# Tuning a minibinder against a bacterial Aha1-like domain

The target was a bacterial protein containing an Activator of Hsp90 ATPase homologue 1/2-like C-terminal domain. Its binding site combined a strand surface, a helix and the loops around them.

Target sequence: MDPITVQTVVKAPLDHVWKCWTTPEDINSWAFASADWEARESVNDVVTGGTFNTVMAAKDGSAAFDFSGVYTVVEEGSLIEYDLDDQRHVVVKFTETPEGVIVTQTFDPESENARDMQQEGWQAILNNFKSYAERTVR

Starting minibinder, 67 residues: MTLEEIQKALYENSNPSMRELESGDLKVIRPSEFPSEDGSGPYITFQSFKKRNGKWKPIFPPVIFKA

This is the structural model for those sequences.
Amino acid sequence: MDPITVQTVVKAPLDHVWKCWTTPEDINSWAFASADWEARESVNDVVTGGTFNTVMAAKDGSAAFDFSGVYTVVEEGSLIEYDLDDQRHVVVKFTETPEGVIVTQTFDPESENARDMQQEGWQAILNNFKSYAERTVR
Amino acid sequence: MTLEEIQKALYENSNPSMRELESGDLKVIRPSEFPSEDGSGPYITFQSFKKRNGKWKPIFPPVIFKA
């Protein structure tokens, strides 16, 4: 199946955007699709061959699960690639422009949800990242 | 049931105790709704799972269901 791409423009310096994407306490603040979920206990070894894990939990306590993967490429400030624990591949690019940092996520879709629903879910998390990074820039 | 059918059944059900539905090797969980930050209405998100080797594995990411 063809990969799906979502993107946003973050109006913040690249070093801040990279910090927000990779720092566990920052990840806990944005890595969810909507306010009825939260991210907890993130760990992130952001190097090629490293691993990450975030506990994704519903705020009402009804569910929790691990979101985890293994980095296959890390180029600081520009490129992250990783495989999810279901082996789907994700590519994240950071591109500086005069308008801000373009953050682009290209991911392998899974076969259960419609493509447009998957795109909307990934885009929602990315939009939350943009909001967080912009409100926390110095 | 297909994943979409499960999601629709949960979306249309107003019973507060109906927050998850399982059909075959698929399960969908809907947490409590919260208002959006701008007051425009609650987001309705679903976290889906597929059973593999006797264990429920998440299908990431959660999806936003729109009626």

The target's strands presented aromatic W37, F65 and F67, its helix offered M117 and W122, and its loops held acidic D36, D60, E110 and E112 along with polar N113.

All structures and binding effects described here came from computation, not from measurement. At each step, a script made substitutions in the parent, the best design up to that point.

## Step 1: M18->K + F65->A

The M18->K + F65->A variant was predicted to bind more avidly than the parent. Binder loop position 18 made no lasting contact before or after. On the binder's strand 6, F65 had packed against target M117, which alanine only grazed. Meanwhile, binder S48 gained a hydrogen bond to target N113, and binder V63 reached target N113 and Q118. Removing the ring may have let the binder settle differently, though neither substitution was tested alone. Both were carried forward.

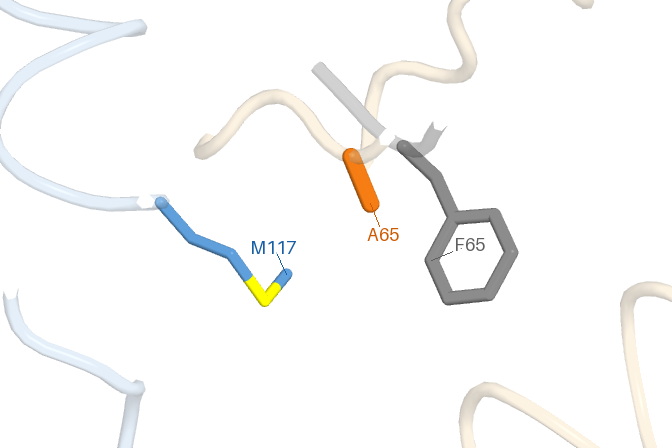
F65->A beside target M117, with the old side chain gray, the new one orange and target residues blue. Only one of the repeated predictions is pictured each time, with dashes for its possible hydrogen bonds; only those that persist from model to model count as bonds in the text.

## Step 2: K50->D + I59->M

Grafting K50->D + I59->M onto the parent greatly loosened its predicted grip, leaving no reliable pose. K50, on strand 4, had formed a salt bridge with target E112, while loop residue I59 lay against target E110 and E112. Aspartate would replace attraction with repulsion, a plausible cause, although methionine may have contributed. The parent was retained.

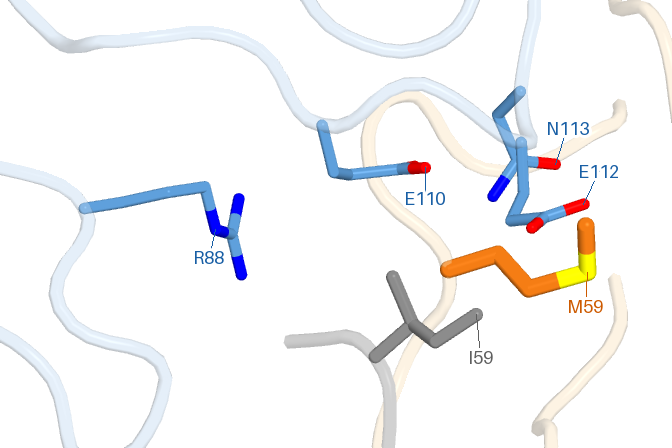
I59->M laid onto the parent's pose, near target E110, E112 and N113.

## Step 3: R19->A + V63->I

In the R19->A + V63->I variant, predicted recognition was poorer than in the parent. Alanine removed the salt bridge from binder loop residue R19 to target D60. On strand 6, isoleucine touched target N113, M117 and Q118 just as valine had, so its extra carbon found no new partner. Binder T45 also lost its hydrogen bonds to target D36 and W37. The pair was dropped.

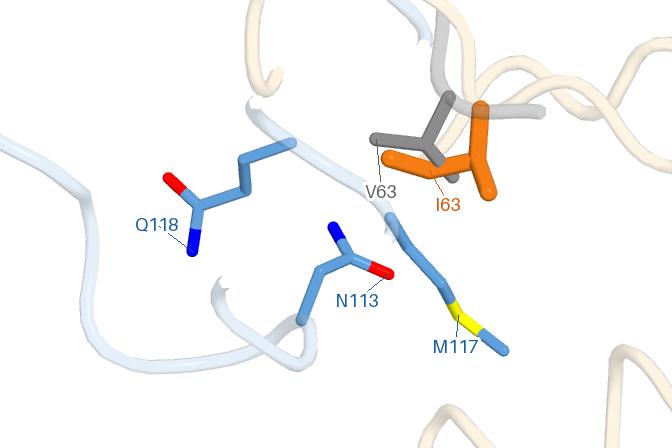
V63->I beside target N113, M117 and Q118.

## Step 4: Q7->K + T45->V

With Q7->K + T45->V, the binder was expected to bind worse. In helix 1, lysine kept glutamine's hydrogen bond to target N113 and added contact with target M117. On strand 4, T45 had hydrogen-bonded to target D36 and W37, but valine only brushed target S34 and W37. Valine resembles threonine in shape but lacks its hydroxyl, which may explain the decline. Neither substitution was kept.

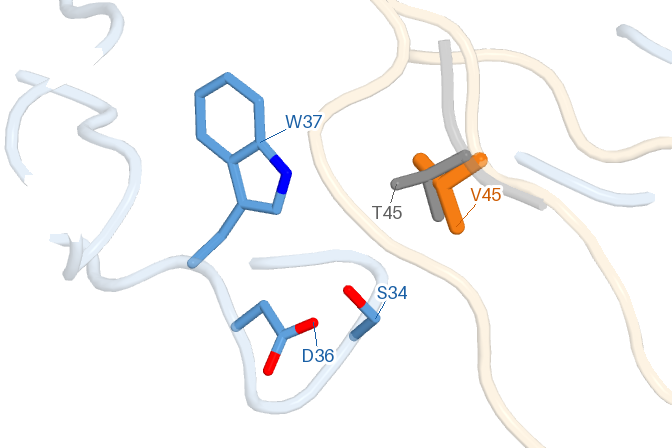
T45->V beside target S34, D36 and W37.

## Step 5: L26->Y + E33->F + I59->L

Modelled binding improved after L26->Y + E33->F + I59->L. On strand 2, L26 had scarcely reached target E112, whereas tyrosine packed against it and hydrogen-bonded to target N113, a natural role for a long ring with a polar tip. Position 33, on strand 3, stayed out of contact, and L59 kept isoleucine's contacts with target E110 and E112.

The pose also shifted. Binder R30 gained a salt bridge to target D36, and it and binder I29 settled against target W37. Binder Q7 and R19 lost their links to target N113 and D60, respectively. The gain could not be assigned to one substitution, and all three entered the new parent.

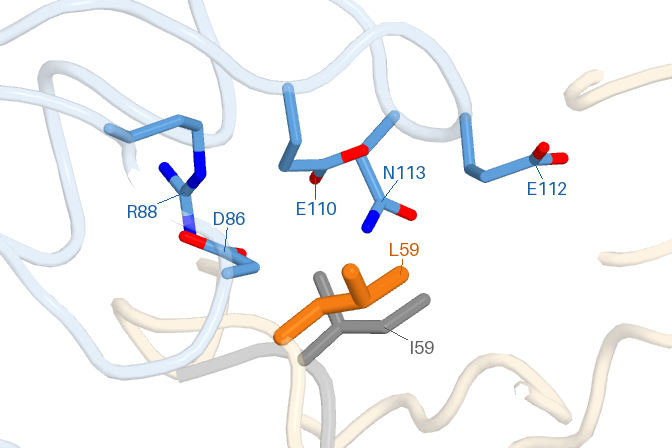
I59->L near target R88, E110 and E112.

## Step 6: R30->S + Q47->L + F60->P

The R30->S + Q47->L + F60->P variant was predicted to bind less avidly than the parent. Loop residue R30 had formed salt bridges with target D36 and D60, hydrogen-bonded to target S62 and packed on target W37 and A58. Serine did none of this. On strand 4, leucine kept glutamine's contact with target F65 and added target W37. In the loop at position 60, proline lost target M56 but retained target F65 and F67 and the backbone hydrogen bond to target R88. This step alone could not apportion blame, and the parent stayed.

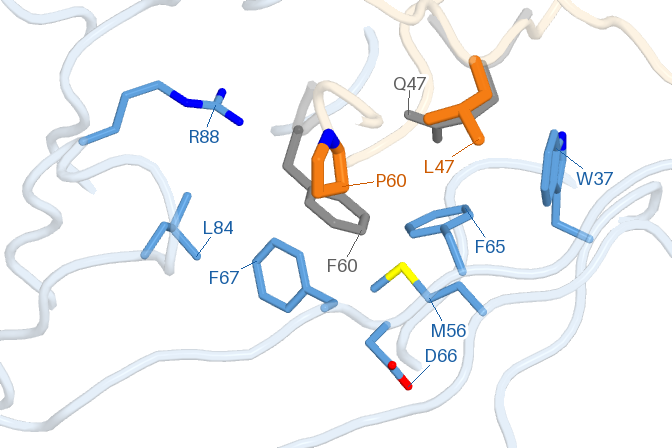
F60->P and Q47->L near target W37, M56, F65, F67 and R88.

## Step 7: S32->N + S48->H

Introducing S32->N + S48->H sharply weakened the predicted grip, and no dependable pose emerged. S32, on strand 3, had only skimmed target D36, while S48, on strand 4, had hydrogen-bonded to target N113. A histidine ring may not fit where the small hydroxyl did, though asparagine could not be cleared. Both were discarded.

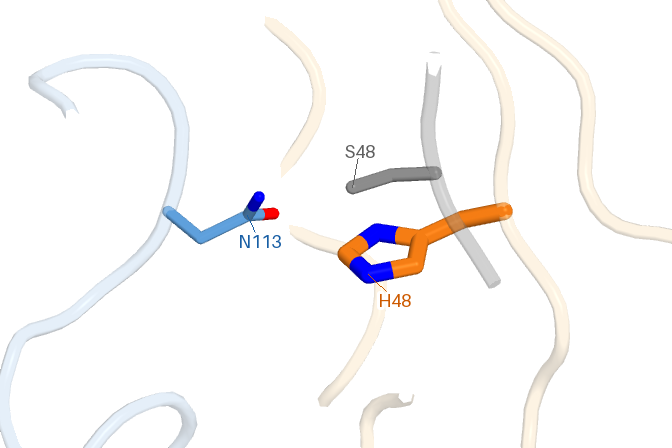
S48->H beside target N113.

## Step 8: L3->N + R30->Y + S48->G

For L3->N + R30->Y + S48->G, computed recognition fell below the parent's. In helix 1, asparagine touched target M117 where leucine had made no stable contact. Tyrosine, however, replaced none of arginine's interactions around target D36 and D60, and glycine gave up the hydrogen bond to target N113. These polar losses may have outweighed the new packing, and the variant was set aside.

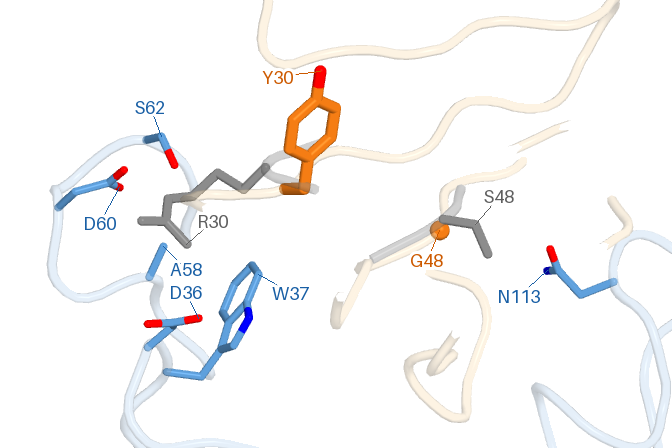
R30->Y and S48->G near target D36, W37, D60 and N113.

## Step 9: R30->S + F34->Y + F60->P

Given R30->S + F34->Y + F60->P, the binder was predicted to bind about equally well. Serine again shed arginine's contacts, and proline again lost target M56 while holding target F65, F67 and R88. Position 34, on strand 3, made no lasting contact with either ring. Binder I29 moved from target W37 to target S62 and A63, and binder P31 met target D36, perhaps compensating. The parent remained in place.

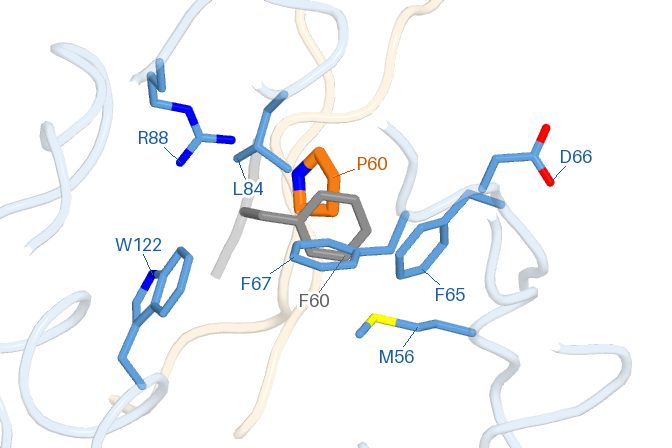
F60->P near target M56, F65, F67 and R88.

## Step 10: R30->S + A65->K

Predicted binding deteriorated greatly after R30->S + A65->K. Besides the loss of arginine's contacts, lysine failed to pack against target M117 as alanine did in this parent. Binder I64 lost its backbone hydrogen bond to that methionine, and binder F46 and V63 lost packing on the same helix. Since step 9 had tolerated serine, the long, charged lysine was the likelier cause, although the accompanying substitutions differed. The pair was rejected.

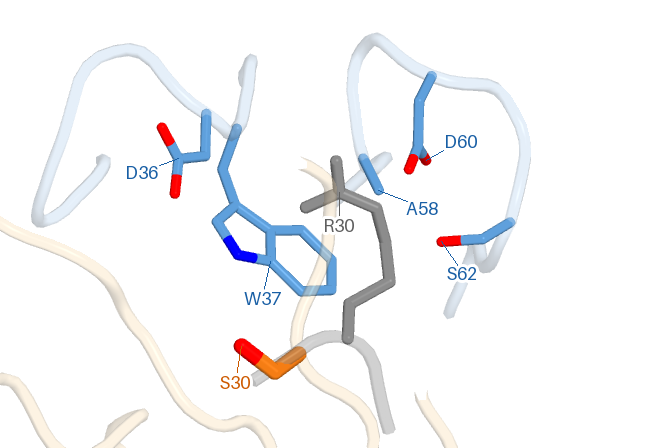
R30->S near target D36, W37, A58, D60 and S62.

## Step 11: R30->D + S48->H + P61->I

The R30->D + S48->H + P61->I variant was expected to bind far less avidly than the parent and had no trustworthy pose. Aspartate put negative charge where arginine had paired with target D36 and D60. Histidine again replaced the serine bonded to target N113, and isoleucine removed a rigid loop proline that had rested on target W122. Any of these could have been responsible, and none was kept.

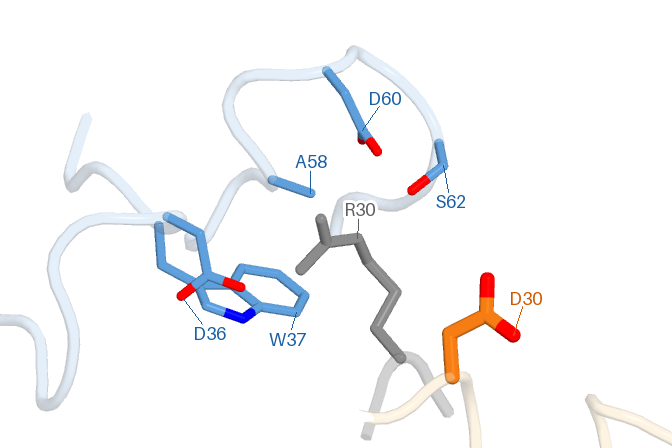
R30->D laid onto the parent's pose, near target D36, W37 and D60.

## Step 12: L3->I + F49->A + P61->K

Placing L3->I + F49->A + P61->K on the parent severely loosened its modelled grip, with no convincing docked arrangement. L3 had had no stable partner, but F49, on strand 4, had packed on target F65, and P61 on target W122. Trading these for a methyl group and a flexible, charged chain probably undermined packing against the target's aromatic rings. The parent was unchanged.

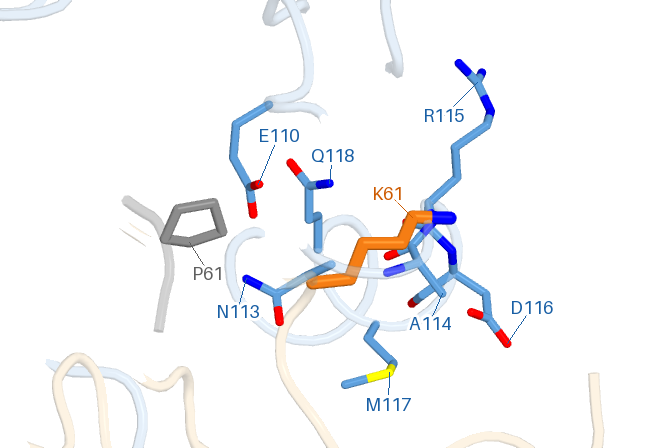
P61->K laid onto the parent's pose, near target N113, M117 and Q118.

## Step 13: F46->Y + F49->L + P58->R

In the F46->Y + F49->L + P58->R variant, predicted recognition was far poorer, and the binder could not be placed with confidence. F46, on strand 4, had lain against target M117, while F49 and strand 5 residue P58 had both packed on target F65. Adding a hydroxyl, removing a ring and introducing a charge could each disturb such nonpolar contacts. All three were dropped.

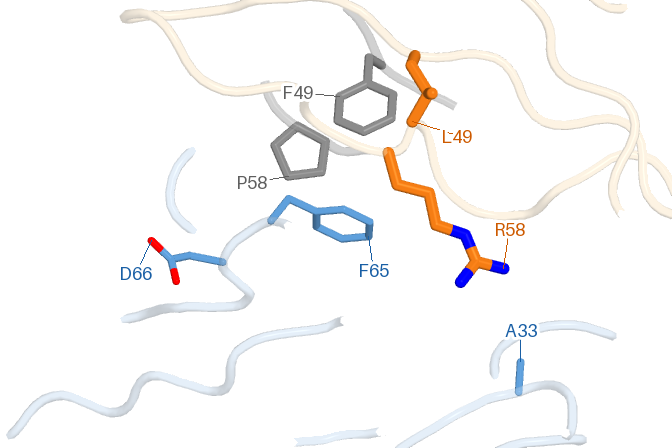
P58->R and F49->L laid onto the parent's pose, near target A33, F65 and D66.

## Step 14: P62->K + I64->V

With P62->K + I64->V, the binder was expected to bind much worse, and its pose became uncertain. Loop residue P62 had lightly touched target A33, G121 and I125. I64, on strand 6, had packed on target E120 and G121 and bonded backbone to backbone with target M117. Valine could in principle keep that bond, so losing proline's control of the loop seemed a plausible, unproven cause. Neither was adopted.

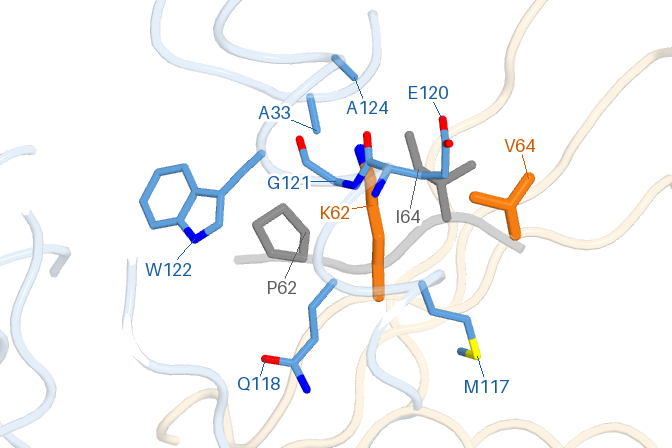
I64->V and P62->K laid onto the parent's pose, near target A33, M117, E120 and G121.

## Step 15: L3->E + R30->E + K50->R

Computed binding fell steeply after L3->E + R30->E + K50->R, and no credible pose remained. L3 had no contact to lose, but glutamate at position 30 risked repulsion from target D36 and D60. Arginine preserved the charge that K50 had offered target E112, though with a bulkier tip. Charge reversal was the simplest explanation, without excluding the other changes. The parent stood.

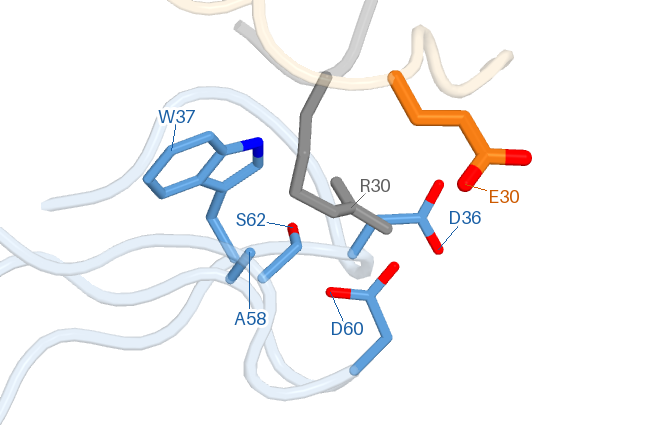
R30->E near target D36, W37 and D60.

## Step 16: K50->H + P62->N

The K50->H + P62->N variant was predicted to bind far less avidly than the parent and lacked a reliable pose. Histidine, shorter and mostly uncharged, would poorly reproduce lysine's salt bridge to target E112. Asparagine would relax the loop that proline had held beside target A33 and I125. Their effects could not be separated, and both were discarded.

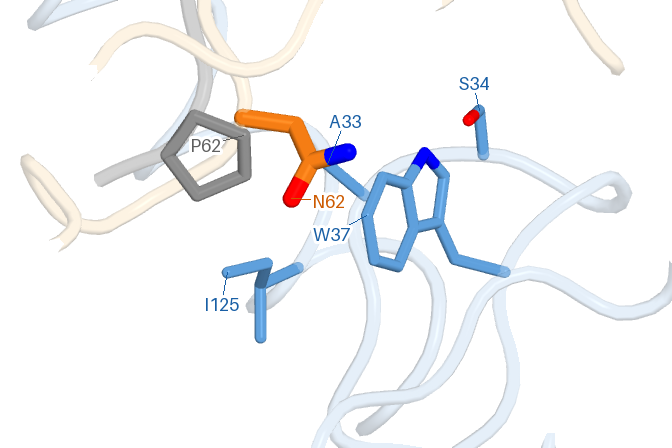
P62->N near target A33, S34, W37 and I125.

## Step 17: R30->Q + K50->I

Grafting on R30->Q + K50->I greatly weakened the predicted grip, again without a dependable pose. This removed the positive charges facing target D36, D60 and E112. Because arginine had appeared dispensable in step 9, suspicion fell more on losing K50, although glutamine was never tested alone. The pair was not kept.

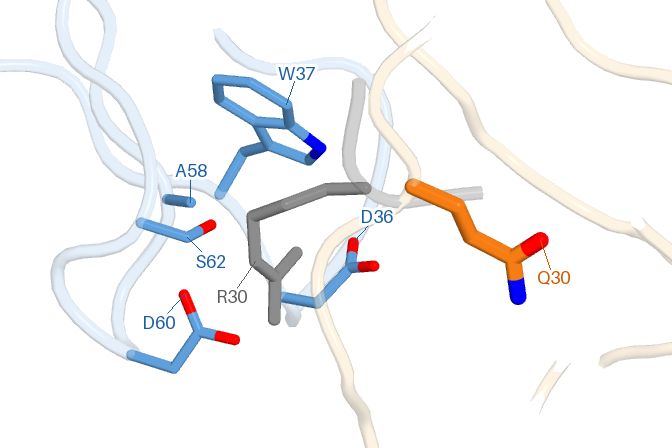
R30->Q near target D36, D60 and S62.

## Step 18: R30->S + F60->P

In the R30->S + F60->P variant, predicted recognition roughly equalled the parent's. As in step 9, arginine's contacts and the packing on target M56 vanished, proline held target F65, F67 and R88, and binder I29 and P31 found new partners. The parent was retained.

This pair clarified earlier steps. Adding F34->Y in step 9 had made little difference, whereas adding Q47->L in step 6 had worsened the prediction. Leucine therefore appeared harmful in that background despite its added contact with target W37.

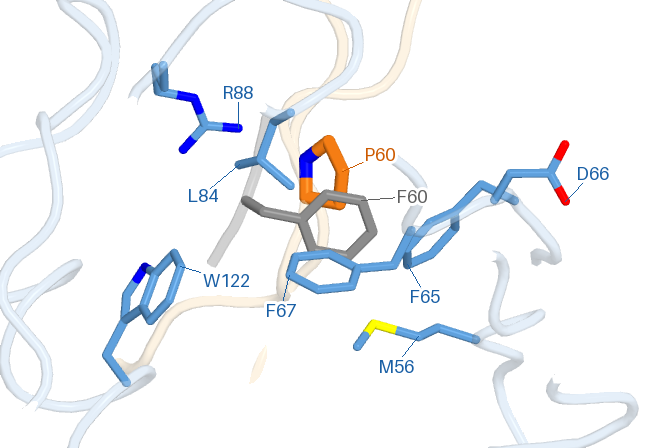
F60->P beside target M56, F65, F67 and R88.

## Step 19: A9->E + E37->D

With A9->E + E37->D, the binder was predicted to bind better. Neither binder position 9, in helix 1, nor binder position 37, in a loop, made lasting contact with the target before or after. The contacts thus offered no explanation for the gain. Both substitutions were kept.

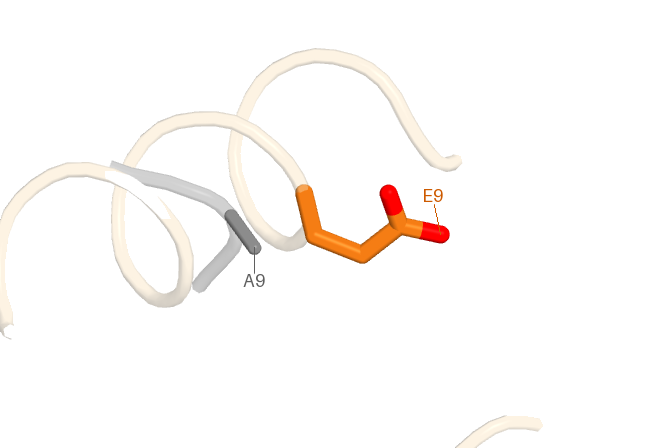
A9->E, with no target residue close enough to be drawn.

## The resulting design

The best design came from step 19 and carried A9->E + M18->K + L26->Y + E33->F + E37->D + I59->L + F65->A. It was predicted to bind far better than the starting minibinder, with a confidently modelled interface.

Final sequence: MTLEEIQKELYENSNPSKRELESGDYKVIRPSFFPSDDGSGPYITFQSFKKRNGKWKPLFPPVIAKA

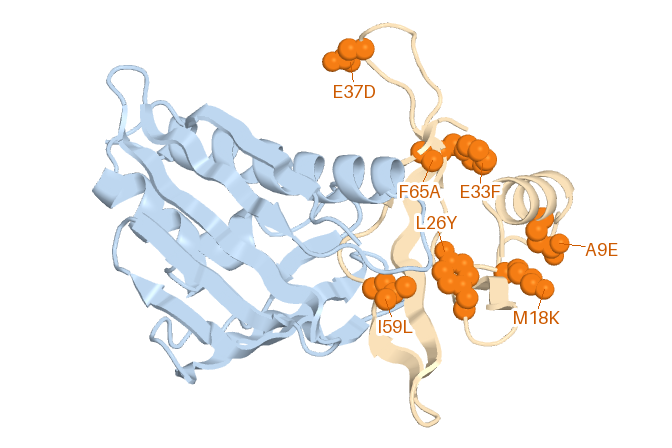
The whole final complex, with the target pale blue, the binder pale orange and side chains that differ from the start as orange spheres.

## What this target wants from a binder

The predictions favored nonpolar packing on the target's aromatic rings: binder F49 and P58 against target F65, phenylalanine or proline at binder position 60 against target F65 and F67, and binder P61 against target W122, with neighboring P62 on target A33. Along the target's helix, they favored binder F46, V63 and a small A65 around target M117, with the backbone of binder I64 bonded to it.

At the polar edge, they favored binder K50 for target E112, a small hydroxyl at binder position 48 for target N113, and binder Y26 reaching both, with L59 nearby. Binder Q47 was preferable to leucine where the two were compared. Binder R30 suited target D36 and D60, yet serine served about as well when paired with P60.

Predicted binding suffered in variants with acids at binder position 30, any tested replacement for K50, histidine at 48, lysine at 65, or the loss of F49, P61 or P62. Those changes always came with others, so they are best avoided as suspects rather than as proven causes.